The binder covered a mostly helical surface on a tetratricopeptide repeat protein from Planctomycetaceae. Small and hydrophobic side chains lay in the middle of this surface, with arginines and glutamates around its edges.

Target sequence: MVFLPASRPKRYLTAAEGYLILEMPDQALRELSRISAADRDSEKYYRLLGQAQQLATHYQEALDAYQHAYDKDSENLTTLMGMAWCFKRTDQLPAAISIMEEAYQHHADEPIVLYNLSCYFTLAGDKNKALSWLGRSLRMEPGLTKLIQDEPDFDSLRSDKDFRFVVESAENKTSQNT

Starting binder, a 78-residue minibinder: MSEEEAKKELKKVLKGLERGISLGEAVEEIIDIVEESENPKEVLEELLKEVRSSPAKDTKEFKKIEKFVKFLLKLAEE

Predicted complex (target, then binder):
């Protein structure tokens, strides 16, 4: 049985997740609102609510939802990365770094985690940590250089010679491997 | 709803999407039809084929619907 009658939370969670895949946060929020209060006490409900609020740029509401999801599963990468983004957007950069360092402890094999740490340390003005994390992430996955071009978090380092060397070294490996 | 009835209704949804119904309307109709279907996996597999064979397959809306149908198909395979 894939789907249930309209009064059941599984249908609304499925629809909300679909709307998030489509980048339609208002529709996702509408579906989540159809879940009765009695059925809202789940990790998935709060994680999807956090994602929808984040995509709608409601960062404090997203943090509130993600906190509930985190309390039920403190290792979920989507939740951790979403919390870090929302902390950044609400001027709480130390909290964003702290949660991403926690994400690294559980997901050290995910290059995007190291990449995000490099972004947050750049914003914090810690060039040495930023470049260390960036270099490691690019050695794991050189294709991440495609993200750097349009990432405003790196703007303060664009003219830095060490930054350019790290990025260019990864781009050269991509070129040699094709 | 029989498998054949569901497939017919889903083709109407795709034609509507080609003619400008919103992506949100299409998603809601797909969910409703699949929920009423006796064979949701087979219905979704046919819908995926229809999306991929549409003249509109390369539009933003159809690429998004393809992602959505694949998501539903993954759920149906549980």
């Amino acid at each position: 049985m894939v789907f249930l009658p309209a009064s059941r939370p599984k249908r609304y969670l499925t629809a909300a997740e679909g709307y998030l895949i489509l980048e339609m946060p208002d529709q996702a929020l509408r579906e989540l609102s159809r879940i009765s209060a009695a059925d809202r006490d789940s990790e998935k409900y709060y994680r999807l609510l956090g994602q929808a609020q984040q995509l709608a740029t409601h960062y404090q509401e997203a943090l509130d939802a993600y906190q509930h999801a985190y309390d039920k599963d403190s290792e979920n990468l989507t939740t951790l990365m979403g919390m870090a983004w929302c902390f950044k957007r609400t001027d709480q950069l130390p909290a964003a770094i702290s949660i991403m360092e926690e994400a690294y402890q559980h997901h050290a094999d995910e290059p995007i985690v190291l990449y995000n740490l490099s972004c947050y340390f750049t914003l914090a003005g810690d060039k040495n940590k930023a470049l260390s994390w960036l270099g490691r992430s690019l050695r794991m996955e050189p294709g991440l250089t495609k993200l750097i071009q349009d990432e405003p978090d790196f703007d303060s380092l664009r003219s830095d010679k060490d930054f350019r060397f790290v990025v260019e070294s990864a781009e050269n490996k991509t070129s040699q491997n094709t | 709803m029989s498998e054949e009835e569901a497939k017919k209704e889903l083709k109407k949804v795709l034609k509507g999407l080609e003619r400008g119904i919103s992506l949100g309307e299409a998603v809601e109709e797909i969910i409703d039809i699949v929920e009423e279907s006796e064979n949701p996996k087979e219905v979704l597999e046919e819908l995926l084929k229809e999306v991929r064979s549409s003249p509109a397959k390369d539009t933003k809306e159809f690429k998004k619907i393809e992602k959505f149908v694949k998501f539903l198909l993954k759920l149906a395979e549980e």

All structures and effects on binding described here were computed predictions, and none was measured.

At the start, the binder's second helix placed L23 against target L22 and M24, V27 against Y19, and I31 against A15, while E35 formed a salt bridge with R11. From the binder's fourth helix, F68 rested on target G18 and L22, and F71 on T14, E17, G18 and I21.

## Trial 1: D32E

The verdict on D32E in the binder was weaker predicted binding than the starting design. D32, on the second helix, had made no steady contact with the target, and the variant could not be placed with confidence. The mutation kept the charge and added only one methylene group, so the contacts offered no explanation for the loss.

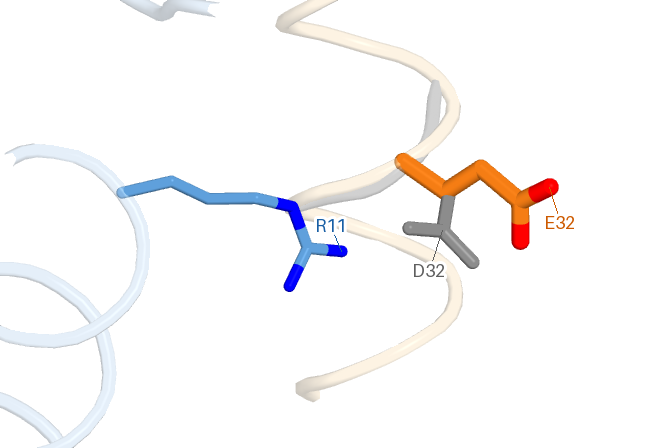
D32E near target R11, with the variant laid onto the earlier pose; in these close-ups the old side chain is gray, the new one orange and the target's residues blue. Each close-up shows one of several predicted models, with close polar atoms joined by dashes; a bond that most other predictions lack is treated as absent in the text.

## Trial 2: E35V/F68D

E35V/F68D weakened modelled binding relative to the starting design, and its pose was uncertain. Binder E35 had lain against target F3 and R11, pairing with the arginine's charge as valine cannot. F68D put a carboxylate where an aromatic ring had covered target G18 and L22, a patch with little to offer a charge. Either change could have been responsible.

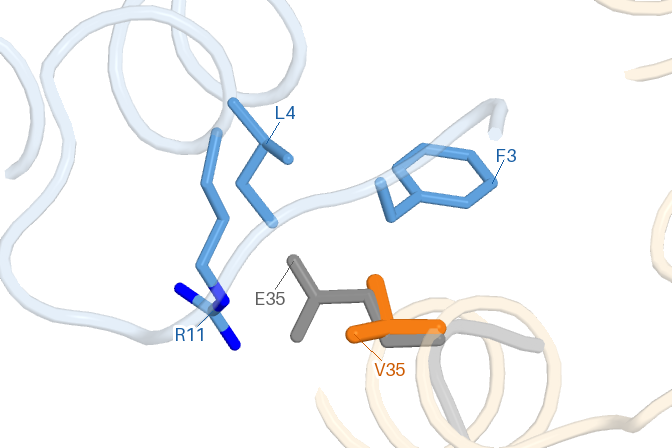
E35V beside target F3, L4 and R11, with the variant laid onto the earlier pose.

## Trial 3: E28K/F71Y

The E28K/F71Y variant was expected to bind more weakly than the starting design. Binder E28 had sat close to the like charge of target E31, so lysine might have relieved a repulsion, though it also brought positive charge to a surface bearing arginines. F71Y added a hydroxyl to the ring lying over target T14, E17, G18 and I21. No reliable pose emerged, and the two effects could not be separated.

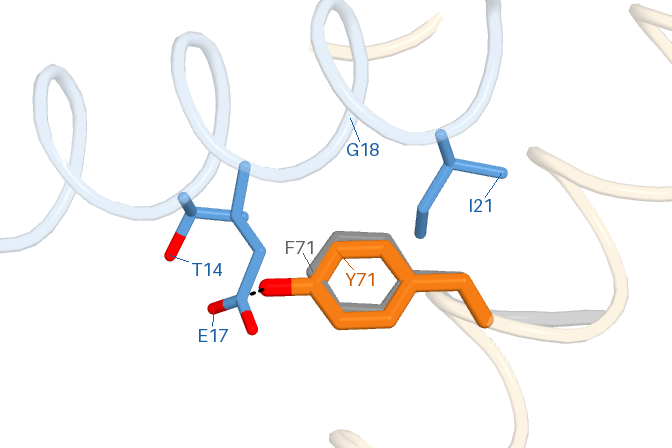
F71Y with target T14, E17, G18 and I21.

## Trial 4: G24E

For G24E, the prediction was far stronger binding than the starting design. Binder G24, on the second helix, had offered only a backbone hydrogen bond to target Y19. Glutamate packed against that tyrosine and formed a salt bridge with target R30. Its methylene groups suited the ring and its carboxylate suited the arginine, which probably accounted for the gain. The G24E variant became the best design so far.

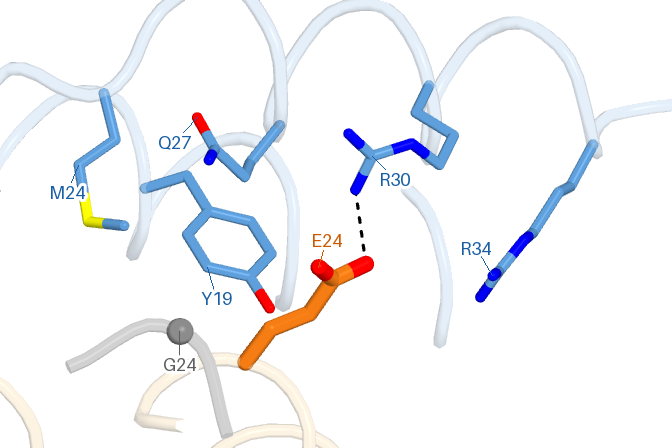
G24E among target Y19, M24, Q27, R30 and R34.

## Trial 5: F71N

F71N sharply weakened predicted binding compared with the best design so far. Of the four target residues under the binder's phenylalanine, asparagine reached only I21, and binder L23 also lost its contact with target M24. Target G18, having no side chain, leaves room for a broad ring to lie close to the helix. A small polar amide apparently could not fill that space.

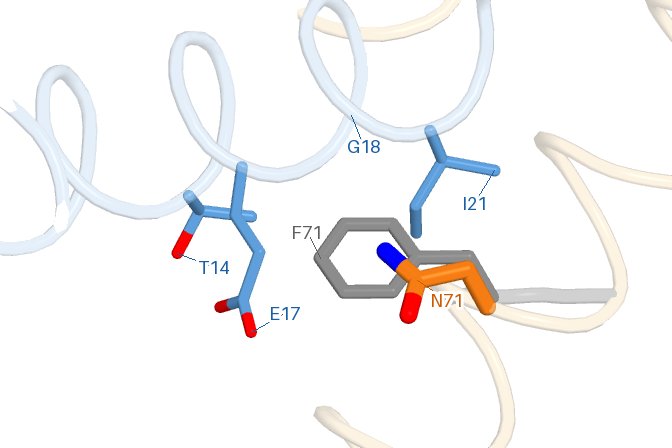
F71N with target T14, E17, G18 and I21.

## Trial 6: L23P/F71L

The L23P/F71L variant was expected to bind far more weakly than the best design so far. The pose shifted: binder position 23 moved from target M24 to L22, L71 packed only on target E17, and binder V27 lost target Y19. Proline may have distorted the second helix, and leucine may have been a poor substitute for a flat ring, but neither was tested alone.

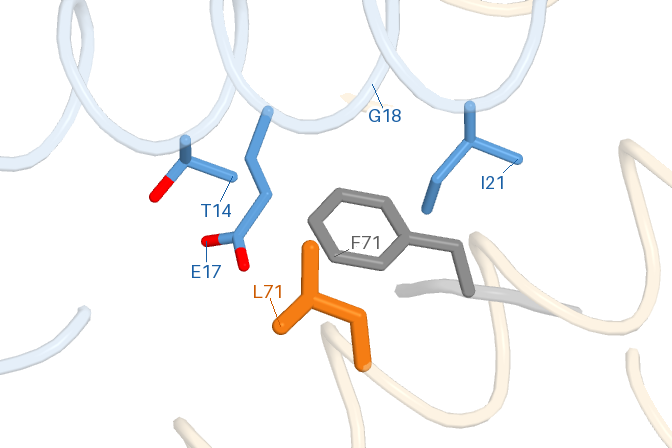
F71L with target T14, E17, G18 and I21.

## Trial 7: E24R/E28Y

The computed verdict on E24R/E28Y was far weaker binding than the best design so far. Binder E24 had packed on target Y19 and paired with R30, where an arginine would instead meet a like charge. E28Y replaced the acid near target E31 with a bulky ring. Charge reversal was a plausible cause, but with two mutations and no dependable pose, this remained an inference.

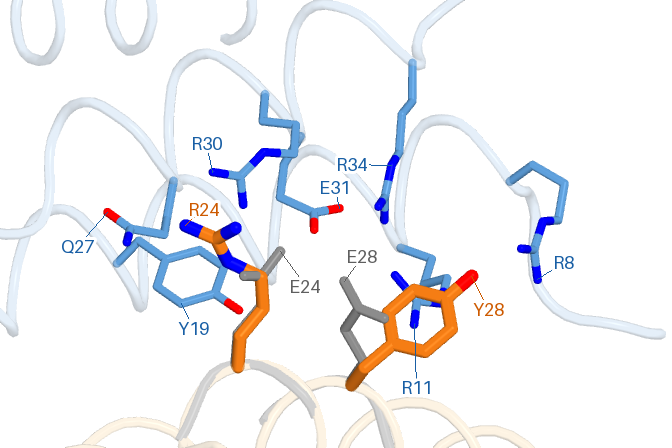
E24R/E28Y laid onto the earlier pose, with target R8, R11, Y19, Q27, R30, E31 and R34.

## Trial 8: E24S

E24S lowered predicted binding relative to the best design so far. Serine only grazed target M24 and Q27, giving up both the packing on Y19 and the salt bridge with R30. This single mutation suggested that merely having a polar side chain at binder position 24 was insufficient, and that glutamate's reach and charge mattered.

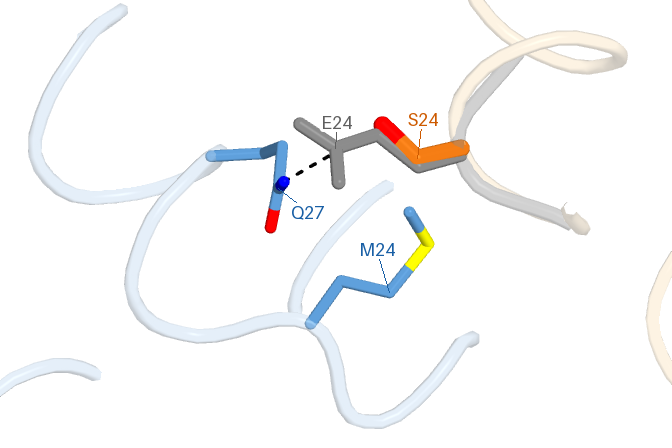
E24S near target M24 and Q27, with the old binder laid onto the new pose.

## Trial 9: F71D

The F71D variant was expected to bind far more weakly than the best design so far, and no trustworthy pose was found. Aspartate removed the binder's ring from target T14, E17, G18 and I21. As with asparagine, lost coverage was a likely cause, perhaps compounded here by placing an acid near target E17.

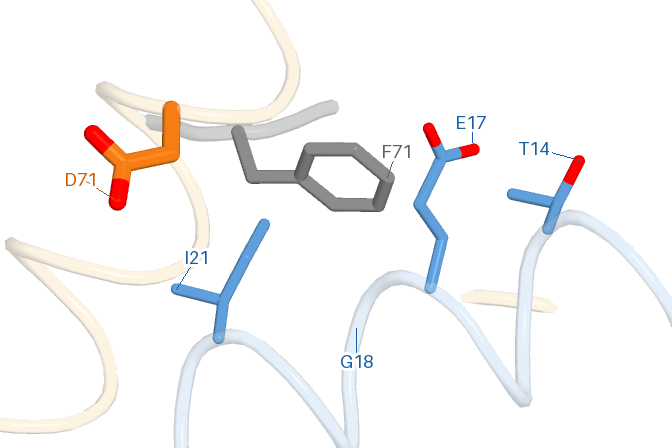
F71D with target T14, E17, G18 and I21.

## Trial 10: L72T

For L72T, the predicted verdict was weaker binding than the best design so far. Binder L72, on the fourth helix, had only brushed target T14, and threonine made no steady contact. So small a change at the interface hardly explained the result. Threonine is less hydrophobic and less suited to helices than leucine, so the binder's own packing may have suffered.

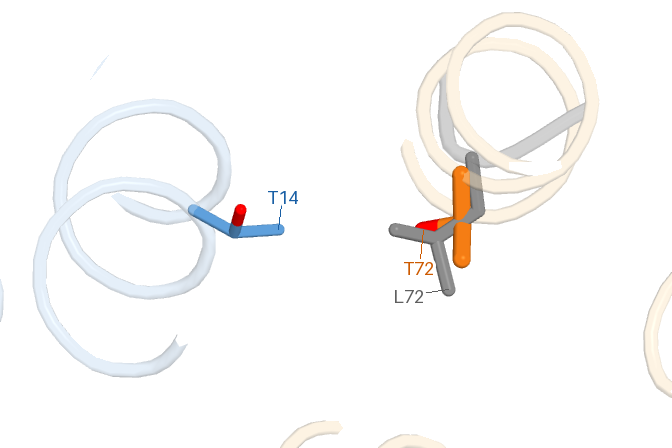
L72T near target T14.

## Trial 11: E28M

E28M weakened modelled binding compared with the best design so far. Methionine removed the binder's negative charge near target E31 and packed on target Y19. Both changes looked favorable, so the contacts did not explain the outcome. One possibility was that a nonpolar side chain fitted poorly among the nearby charged groups.

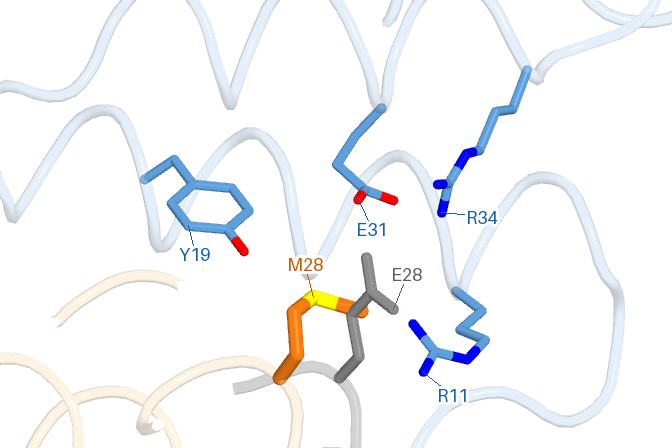
E28M among target R11, Y19, E31 and R34.

## Trial 12: M1F/E24K

The M1F/E24K variant was expected to bind far more weakly than the best design so far. The binder's first residue made no steady target contact in either form. K24 lay against target M24 and Q27 in place of glutamate's contacts with Y19 and R30, while binder V27 gained a contact with target L22. The lost salt bridge was the likelier cause, in keeping with E24S, although M1F could not be excluded.

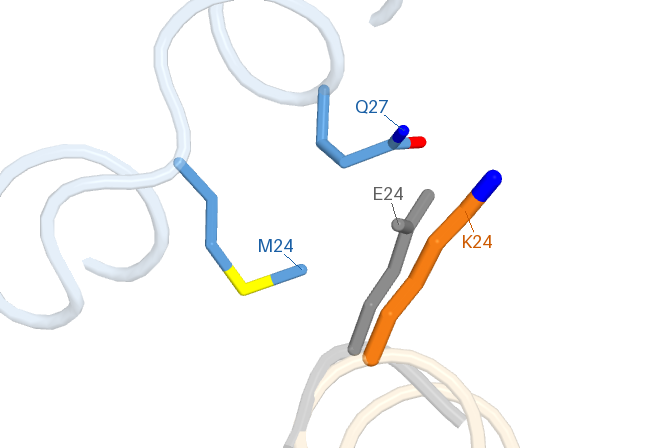
E24K near target M24 and Q27, with the old binder laid onto the new pose.

## Trial 13: I31L

The verdict on I31L was far stronger predicted binding than the best design so far. Isoleucine, on the binder's second helix, had packed on target A15. Leucine kept that contact and added one with target R11. The two are isomers, but leucine branches farther from the backbone, which probably let it fit over the small alanine and reach the arginine. G24E/I31L became the best design so far.

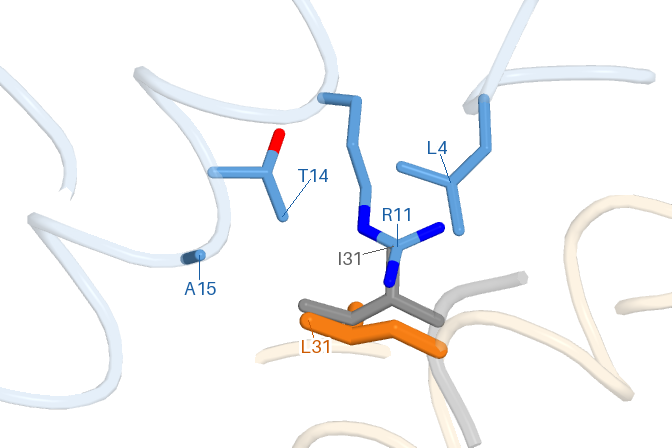
I31L among target L4, R11, T14 and A15.

## Trial 14: L72S

L72S greatly weakened predicted binding relative to the best design so far. In that design, binder L72 packed on target F3, whereas serine made no steady contact. Both small polar replacements at this position had now fared poorly, suggesting a need for hydrophobic bulk, whether to meet the target or to support the binder's fold.

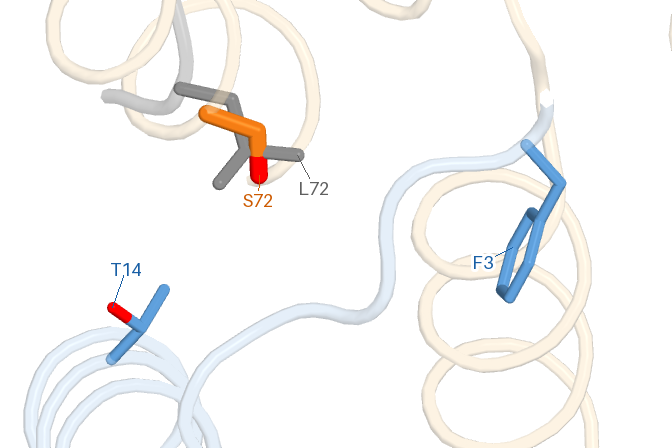
L72S near target F3 and T14.

## Trial 15: L23V/E28Q

The L23V/E28Q variant was expected to bind more strongly than the best design so far. Binder L23 had touched target L22 and M24, and valine kept only M24. Binder E28 had by now formed a salt bridge with target R30, but remained near the like charge of E31. Glutamine gave up that bridge and hydrogen-bonded to target R11, Y19 and E31.

A neutral amide both donates and accepts hydrogen bonds, so it can serve neighbors of either charge, as methionine could not. This was an attractive explanation, but neither mutation was tested alone. Both were carried forward with G24E and I31L.

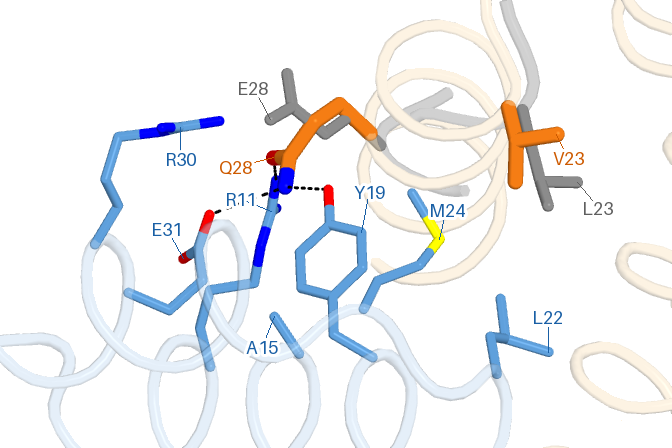
L23V/E28Q with target R11, A15, Y19, L22, M24, R30 and E31.

## Trial 16: F71Y

For F71Y, predicted binding was about level with the best design so far. Tyrosine kept the packing on target T14, E17, G18 and I21, and added hydrogen bonds to E17 and the backbone of T14. These may only have repaid the cost of taking the hydroxyl out of water. The result cast suspicion on E28K in trial 3, although the surrounding design differed. F71 was retained.

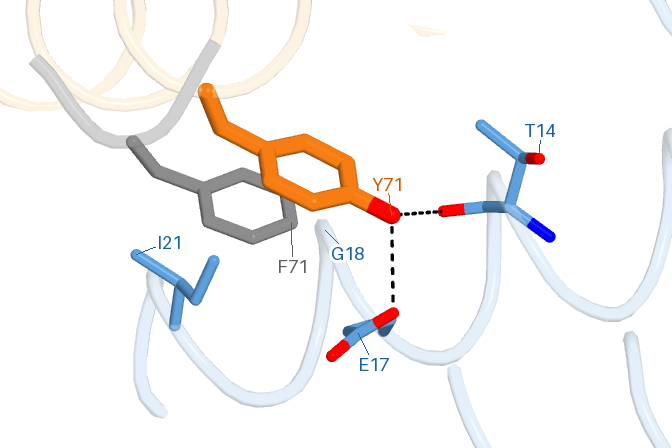
F71Y with target T14, E17, G18 and I21.

## What the predictions favored

The best design overall was L23V/G24E/E28Q/I31L. It had a confidently modelled interface and was predicted to bind far more strongly than the starting design.

Final binder sequence: MSEEEAKKELKKVLKGLERGISVEEAVQEILDIVEESENPKEVLEELLKEVRSSPAKDTKEFKKIEKFVKFLLKLAEE

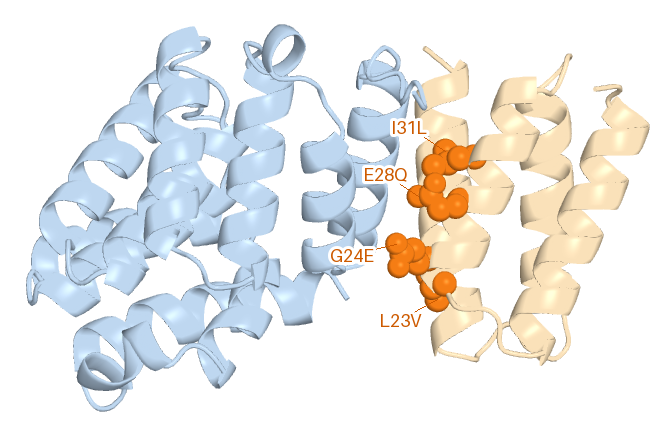
The final complex, with the target pale blue, the binder pale orange, and side chains that differ from the start, at positions 23, 24, 28 and 31, as orange spheres.

On the binder's second helix, the predictions most clearly favored glutamate at 24, reaching across target Y19 to R30, and leucine at 31, against target R11 and A15. Glutamine at 28, among target R11, Y19 and E31, was favored as a pair with valine at 23, against target M24. Binder V27 covered Y19, while D32 and E35 formed salt bridges with target R11, and E35 with R8 as well.

On the fourth helix, the predictions favored an aromatic ring at 71, either phenylalanine or tyrosine, over target T14, E17, G18 and I21. Leucine was preferred at 72, although it made no steady target contact in the final model. Binder F68 covered target G18 and L22, with K64 and K67 also resting on L22.

The changes to avoid were small polar or acidic residues at 71, small polar residues at 72, serine at 24, methionine at 28 and glutamate at 32. Positive charge at 24 or 28, proline at 23, and loss of E35 or F68 also looked unfavorable, though only in double mutants. Overall, the predictions favored hydrophobic cover for the middle of this surface, acids facing its arginines, and probably a neutral amide where opposite charges met.